How does a small protein grip a helical surface where greasy and charged groups lie side by side? The site on this target, a DUF4376 domain-containing protein from Neptunomonas japonica, mixes alanines, leucines and tryptophans with acids, bases and glutamines. A binder must cover the nonpolar patches without leaving buried polar groups unpaired.

The target sequence: MKTLLHNSPPEILALRKKAHRDSEVSKILVTTSTGKVFDGDEKSQDRMARVVAVGEAGMTTQWKMADNSTQTATWEEIKEALLLAGQAQTNVWVA

The starting minibinder, 91 residues long: MPEADEAAEDNEELYEIFYTQAFAALPPSQRERFRRNPKLQRIARKILRRAVRAFLDGGRTINEVYREMYREMIRALREAASSGSEGDSSD

Structure prediction before any mutation:
Amino acid sequence: MKTLLHNSPPEILALRKKAHRDSEVSKILVTTSTGKVFDGDEKSQDRMARVVAVGEAGMTTQWKMADNSTQTATWEEIKEALLLAGQAQTNVWVA
Amino acid sequence: MPEADEAAEDNEELYEIFYTQAFAALPPSQRERFRRNPKLQRIARKILRRAVRAFLDGGRTINEVYREMYREMIRALREAASSGSEGDSSD
Repeated sequence: MKTLLHNSPPEILALRKKAHRDSEVSKILVTTSTGKVFDGDEKSQDRMARVVAVGEAGMTTQWKMADNSTQTATWEEIKEALLLAGQAQTNVWVA
Repeated sequence: MPEADEAAEDNEELYEIFYTQAFAALPPSQRERFRRNPKLQRIARKILRRAVRAFLDGGRTINEVYREMYREMIRALREAASSGSEGDSSD
């Protein structure tokens, strides 16, 4: 019977890598071509994707920006922010 | 009913976003394999359509869906490589 009291270095390393990636994703900020800065964490990306799914070009909505201000954001800006956040997140995952 | 089925319900805008993300996550050589191979392109479209539907059905976060999508894309590349060493096996 192997000792289950020891965590091998690979298991500990995997947990630390996951925690680091989760921390980096939670801090993602993206700036759209219009100059607006959005939070790009997972919850923000979820909300952005839901807006993209139900909306269309020309639609606007109120959105809490990274500085906690609430601004009118267009559907196009939210789609751009989602793409940028997804790319930033992917860079974290593959690094 | 036939005209309003899966194509109209697949949410083309979200599909394009997931497509962009899936290909951005692949190394350049693997992206090229999908671009050059019509069977892999068809498989990729199926993977992406399923991913969009899974996200819209709820119960999973966008990252859970992205991770599964990435794994399916890699599996498709692996199976294409092993299924006939160049994918031409009908004699």

All structures and binding changes here are computed predictions, not measurements. Each step makes several replacements in the working design, the best binder so far.

Step 1. What happens with E16I, F55W and E64R? In binder helix 4, Phe55 lies against the target's Asp46, Ala49 and Arg50, while Glu16 and Glu64 only graze the target's Lys79 and Glu42, respectively.

Result: The set is predicted to destabilize the complex greatly, and no reliable binding arrangement emerges. Tryptophan may be too bulky for the phenylalanine's place, though the charge changes could also matter.

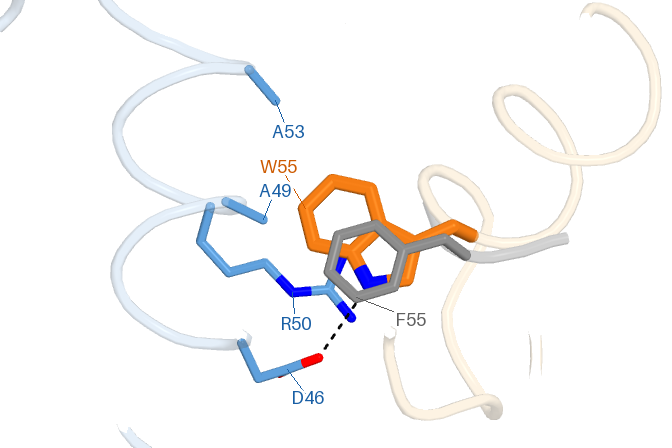
F55W beside target Asp46, Ala49, Arg50 and Ala53, with the old side chain gray, the new one orange and target residues blue. Throughout, dashed lines are the polar contacts of just the one model drawn; the discussion ignores those that don't recur across predictions.

Step 2. How do R60P, I62A and E64I fare? Ile62, in binder helix 5, rests on the target's Gln45 and Asp46. The binder's Arg60 and Glu64 make only glancing contact.

Result: Strong destabilization is predicted, leaving the binder's placement uncertain. Alanine probably gives up useful packing, and proline may distort the loop leading into the helix.

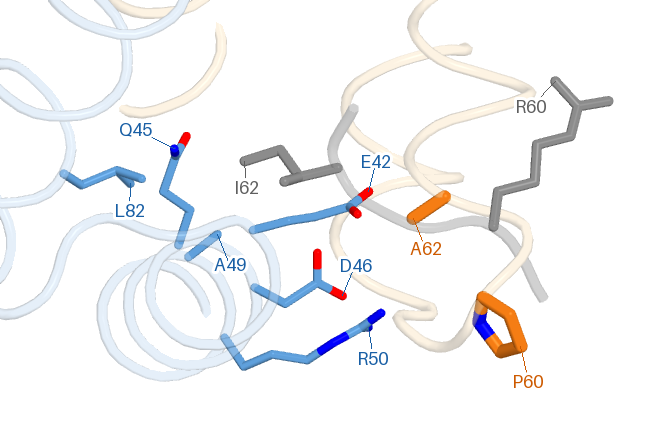
I62A and R60P, laid onto the earlier design's pose, near target Glu42, Gln45, Asp46 and Arg50.

Step 3. What about E13L, G58E and Y66M? Glu13, in binder helix 2, touches target Trp75 and forms a salt bridge with target Lys79. The loop residue Gly58 brushes target Arg50, and Tyr66 leans on target Trp93.

Result: These replacements are predicted to destabilize the complex severely. Without a dependable structure, there are no contacts to show which is responsible.

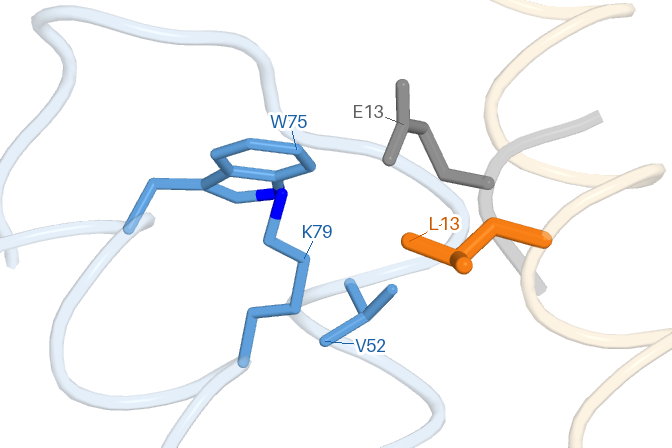
E13L with target Val52, Trp75 and Lys79.

Step 4. What follows from L56R, R67H and Y70F? The binder's Arg67 and Tyr70 both meet target Trp93, while Leu56 skims the target's Arg50 and Ala53.

Result: The prediction is a less stable complex. His67 stays on the tryptophan and Arg56 remains peripheral, but Phe70 has no lasting contact. The binder's Asn11 and Leu14 also lose their original packing, with Leu14 moving to target Ala53, so the cost may be spread across the interface.

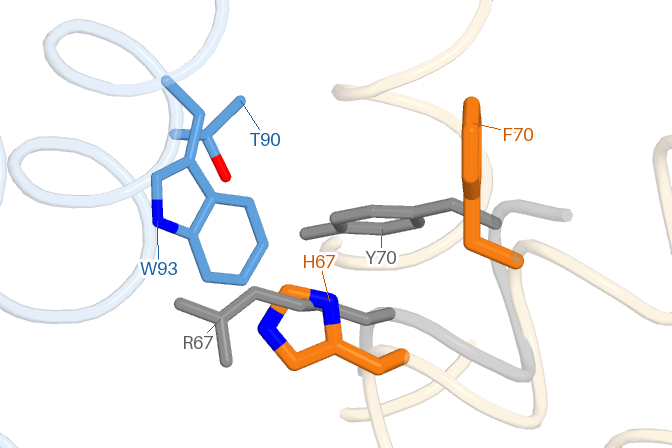
R67H and Y70F near target Thr90 and Trp93.

Step 5. How does the complex respond to N11P, L56R and I62V? Asn11, in a binder loop, hydrogen-bonds to the backbone of target Ala53. Leu56 is at the rim, and Ile62 covers the target's Gln45 and Asp46.

Result: The combination is predicted to destabilize it. Val62 keeps its contacts and adds target Ala49, Arg56 drifts away, and Pro11 touches target Ala53 without the hydrogen bond. Proline cannot donate that bond, which may explain part of the loss.

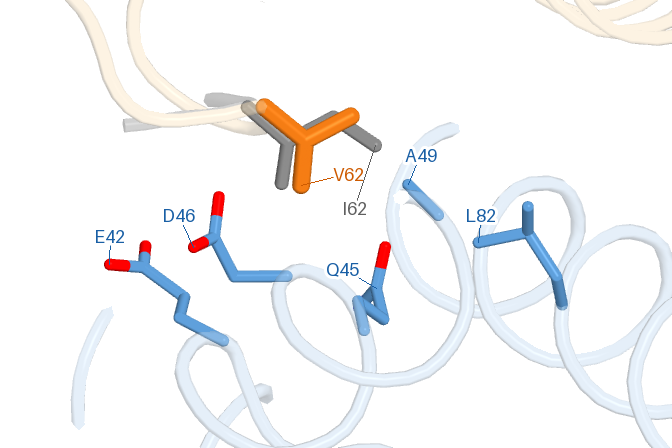
I62V among target Gln45, Asp46, Ala49 and Leu82.

Step 6. What do L14I, E16N and R67Y do? In binder helix 2, Leu14 sits on target Ala49 and Glu16 grazes target Lys79. Arg67 lies against target Trp93.

Result: Together they are predicted to destabilize the complex. Ile14 reaches the target's Ala49, Val52 and Ala53, but Asn16 loses touch and Tyr67 hardly meets the tryptophan. Wider packing at one position apparently fails to offset the other changes.

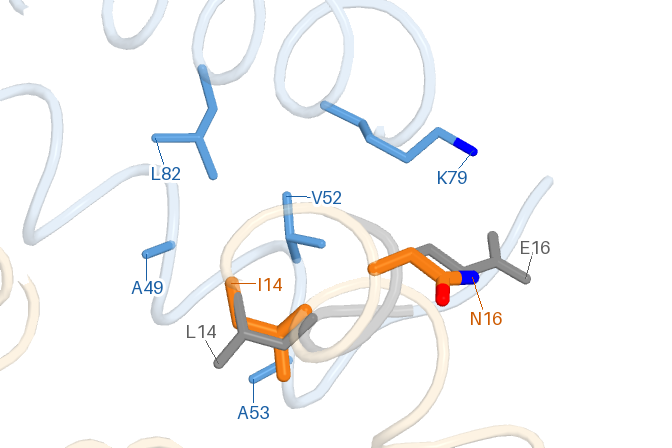
L14I and E16N with target Ala49, Val52, Ala53 and Lys79.

Step 7. What comes of E13P, Q21I and N63T? Glu13 pairs with target Lys79. Further along helix 2, Gln21 hydrogen-bonds to the target's Thr90 and Gly86 backbone. Asn63, in helix 5, touches the target's Glu42 and Trp93 and bonds to its Gln89.

Result: This set is predicted to stabilize the complex, and all three replacements enter the working design. Pro13 stays on target Trp75, while the binder's Glu16 takes over the salt bridge to target Lys79. Ile21 covers target Gly86, and Thr63 hydrogen-bonds to the target's Glu42 and Gln89. Proline plausibly suits the start of a helix, and isoleucine the surface that glycine leaves open, but no replacement can be credited alone.

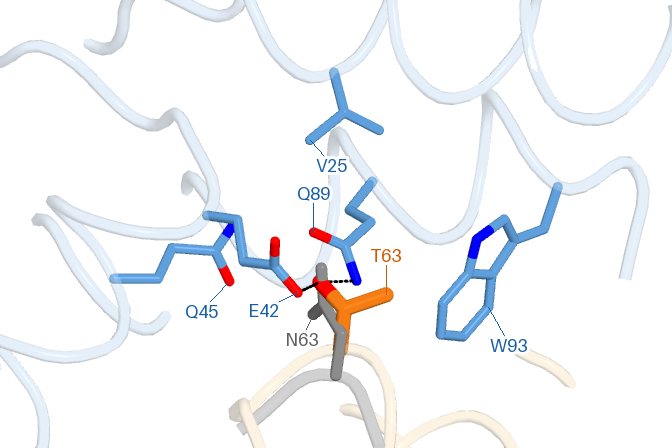
N63T with target Glu42, Gln45, Gln89 and Trp93.

Step 8. Where do A22M, A51L and R67K lead? Neither binder alanine has a steady partner on the target. Arg67 touches target Trp93, close to the like charge of target Arg21.

Result: Predicted stability is essentially unchanged, so the working design stands. Lys67 preserves both the charge and the tryptophan contact, and Met22 and Leu51 stay off the target, which probably explains the indifference.

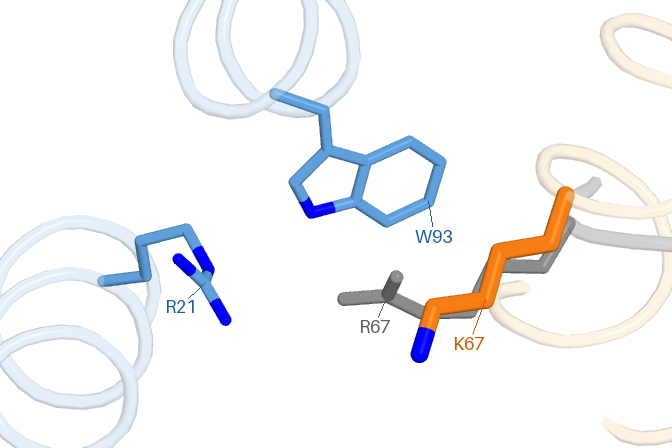
R67K beside target Arg21 and Trp93.

Step 9. What is the effect of L14Q, I21L and R67L? These binder positions currently rest on the target's Ala49, Gly86 and Trp93, respectively.

Result: A large destabilization is predicted. Leu21 spreads over the target's Leu83, Gly86 and Gln87, but Gln14 makes only faint contacts and Leu67 disengages. The binder's Asn11 and Pro13 also lose their hold, suggesting that polar glutamine unsettles this largely nonpolar end of the interface.

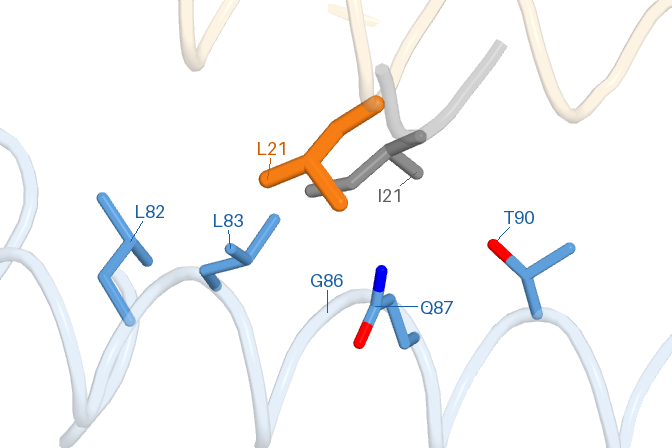
I21L with target Leu83, Gly86, Gln87 and Thr90.

Step 10. How about N11F, L56M and R67L? Asn11 bonds to the backbone of target Ala53, the backbone of Leu56 bonds to target Arg50, and Arg67 meets target Trp93.

Result: The set is predicted to leave the complex about as stable as before, and is not kept. Phe11 and Met56 both settle on target Ala53, perhaps trading hydrogen bonds for nonpolar contact. Leu67 keeps the tryptophan here, so it seems unlikely to account for step 9 by itself.

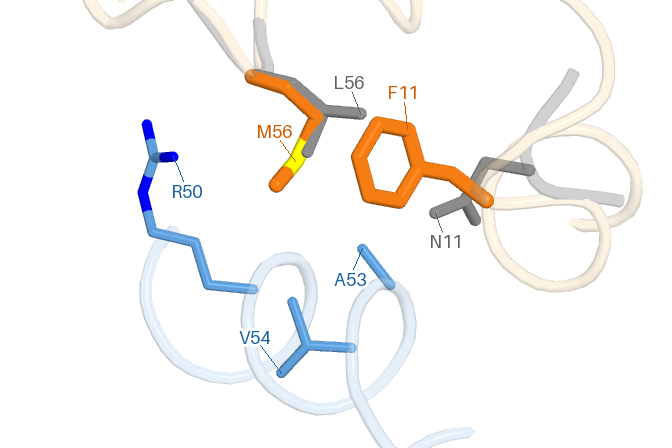
L56M and N11F near target Arg50, Ala53 and Val54.

Step 11. What happens with N11D, P13E and F55L? Asn11 bonds to target Ala53, Pro13 touches target Trp75, and Phe55 spans the target's Asp46, Ala49 and Arg50.

Result: They are predicted to destabilize the complex. Asp11 loses the hydrogen bond, and Leu55 retains only its backbone bond to target Arg50. Glu13 regains target Lys79 as the binder's Glu16 lets go. With the salt bridge merely changing hands, the lost ring packing and hydrogen bond are the likelier causes.

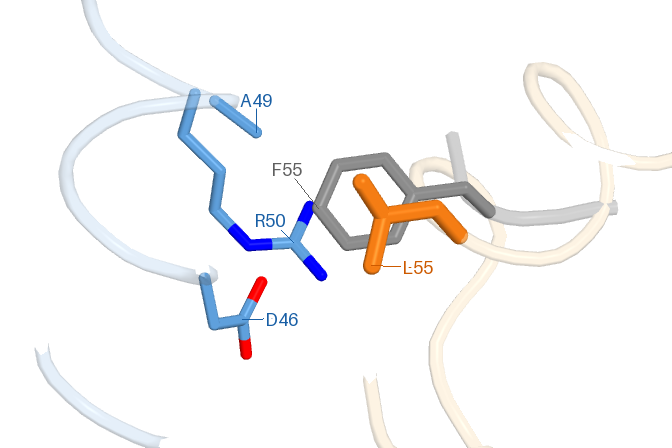
F55L against target Asp46, Ala49 and Arg50.

Step 12. What do E12S, Y70M and R78D bring? In the working design, none of these residues of binder helices 2 and 5 contacts the target consistently.

Result: Little changes in predicted stability, and the replacements are set aside. The new side chains also stay clear of the target, which may be why they are tolerated.

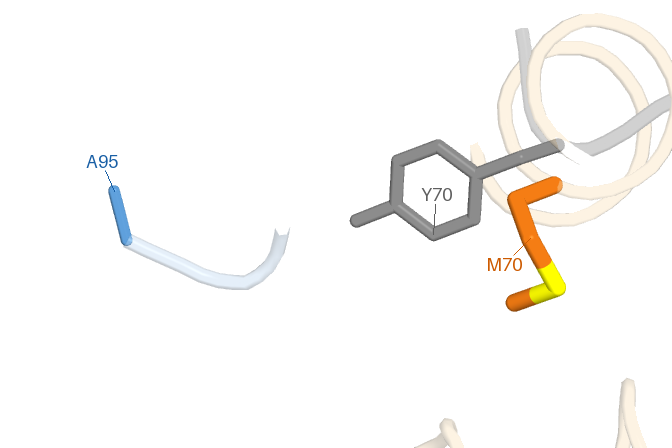
Y70M with target Ala95.

Step 13. How do N11Q, P13Y and I21A fare? Asn11 bonds to the backbone of target Ala53, while Pro13 and Ile21 cover the target's Trp75 and Gly86.

Result: The complex is predicted to be greatly destabilized. Tyr13 lies on the target's Trp75 and Lys79, and Ala21 keeps target Gly86 while adding a backbone bond to target Thr90, but Gln11 finds no partner. Glutamine may be too long for the original bond, and alanine likely buries less surface.

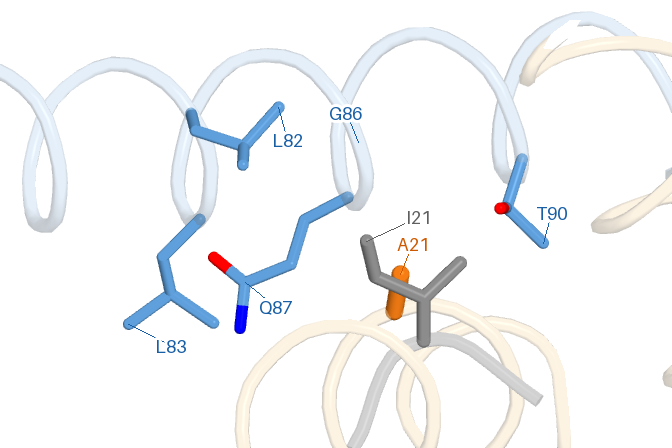
I21A near target Leu83, Gly86, Gln87 and Thr90.

Step 14. What if helix 2 takes P13I, L14Y and I21V? The existing binder residues touch the target's Trp75, Ala49 and Gly86, in that order.

Result: This is predicted to destabilize the complex sharply, with no trustworthy placement of the binder. Tyrosine may crowd the space that leucine fills, although the other replacements could share the cost.

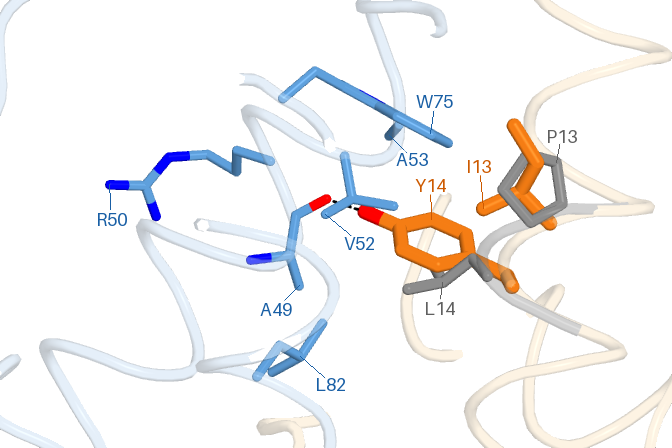
L14Y and P13I with target Ala49, Val52, Ala53 and Trp75.

Step 15. And L14Y with E16Q and R67V? Leu14 rests on target Ala49, Glu16 pairs with target Lys79, and Arg67 lies on target Trp93.

Result: Severe destabilization is again predicted, and the binding arrangement is unresolved. The repeat strengthens the suspicion against Tyr14, but glutamine also removes the charge needed for the salt bridge.

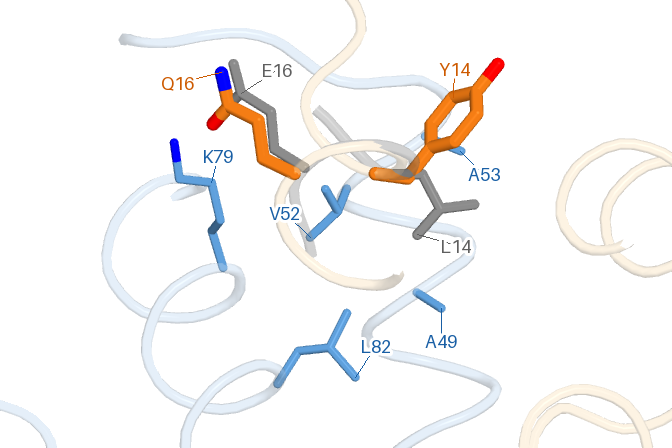
L14Y and E16Q with target Ala49, Val52, Ala53 and Lys79.

Step 16. What follows from Y66T, R67Q and Y70E in helix 5? Tyr66 now only brushes the target's Gln45, Leu82, Gly86 and Gln89. Arg67 meets target Trp93, and Tyr70 has no steady partner.

Result: The set is predicted to destabilize the complex strongly. Gln67 keeps the tryptophan and Glu70 grazes it, while Thr66 loses the target. Threonine may be too short to bridge the gap, and its branched side chain is a poor helix former.

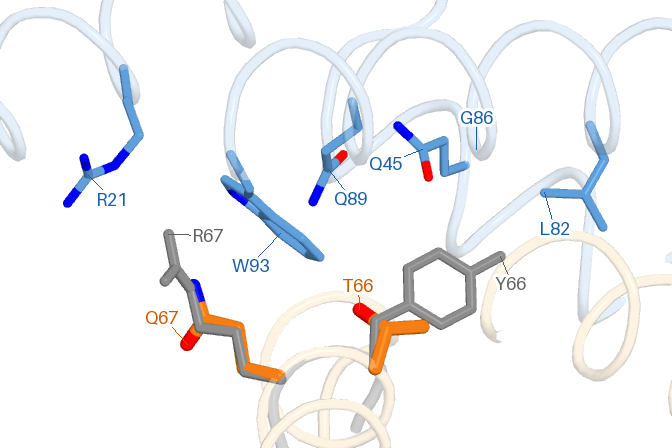
Y66T and R67Q near target Arg21, Gln45, Gln89 and Trp93.

Step 17. What about I17V, Y66L and Y70M? Ile17, in binder helix 2, nestles against the target's Lys79, Leu82 and Leu83. Tyr66 touches the target lightly, and Tyr70 has no lasting contact.

Result: Neither stabilization nor destabilization is predicted, so the working design remains. Val17 keeps the same neighbours, Leu66 reaches target Trp93, and Met70 skims target Thr90. Valine appears large enough for this nonpolar patch.

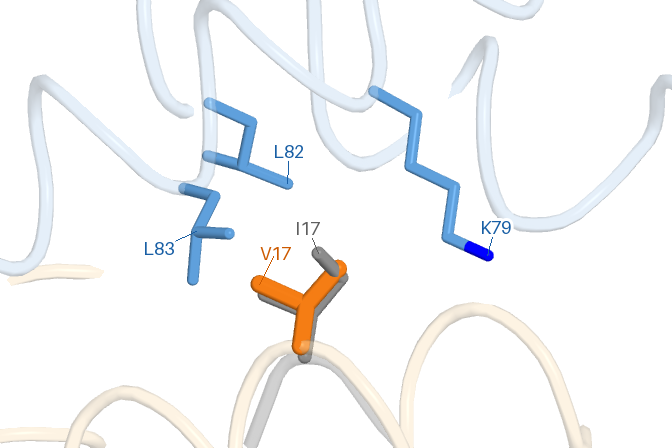
I17V against target Lys79, Leu82 and Leu83.

Step 18. What comes of I17V, I62F and Y66K? Ile17 meets the target's Lys79, Leu82 and Leu83, and Ile62 its Gln45 and Asp46. Tyr66 sits loosely by the target's Gln45, Gly86 and Gln89.

Result: The replacements are predicted to stabilize the complex and are carried forward. Val17 holds the same patch. Phe62 lies against the target's Gln45, Ala49 and Leu82, keeping the backbone bond to its Asp46. Lys66 hydrogen-bonds to the target's Gln45, Gln89 and Gly86 backbone, and rests on its Trp93. The ring probably fills nonpolar space while the flexible amine satisfies nearby oxygens, though their contributions cannot be separated.

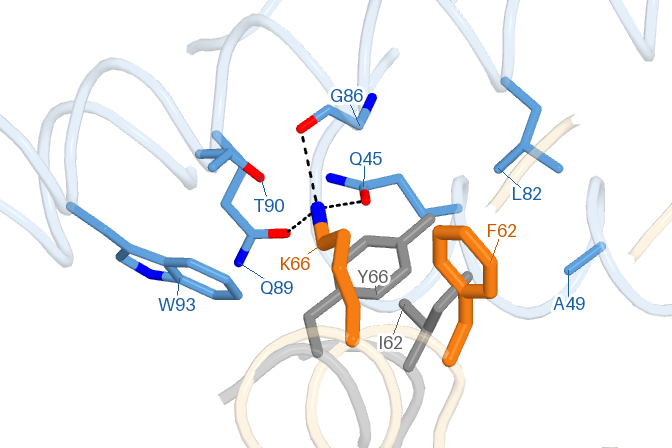
I62F and Y66K among target Gln45, Ala49, Leu82, Gly86, Gln89 and Trp93.

The best design overall comes from step 18, carries E13P, I17V, Q21I, I62F, N63T and Y66K, and has a confidently predicted interface: MPEADEAAEDNEPLYEVFYTIAFAALPPSQRERFRRNPKLQRIARKILRRAVRAFLDGGRTFTEVKREMYREMIRALREAASSGSEGDSSD

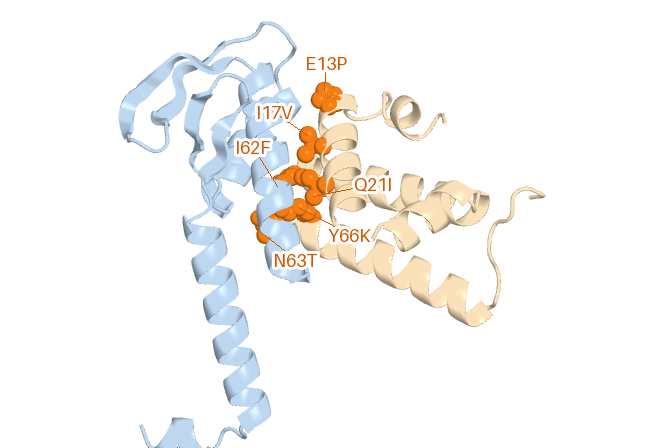
The whole final complex, with the target pale blue, the binder pale orange and side chains that differ from the start as orange spheres.

What does this target want from a binder? The predictions favor compact nonpolar side chains along binder helix 2: Pro13 on target Trp75, valine or isoleucine at 17 on the target's Leu82 and Leu83, and Ile21 over target Gly86. Beside them, Glu16 pairs with target Lys79, and Asn11 bonds to the backbone of target Ala53.

They also favor phenylalanines at binder positions 55 and 62 around target Ala49, with hydrogen-bonding Thr63 and Lys66 facing the target's glutamines. Binder position 67, on target Trp93, accepts arginine, lysine or leucine in suitable combinations.

Sets predicted to destabilize the complex include those with tyrosine or glutamine at binder position 14, replacements of Ile21 or Phe55, smaller residues at 62, or threonine at 66. Since each came with other changes, these are choices to avoid provisionally rather than firm rules.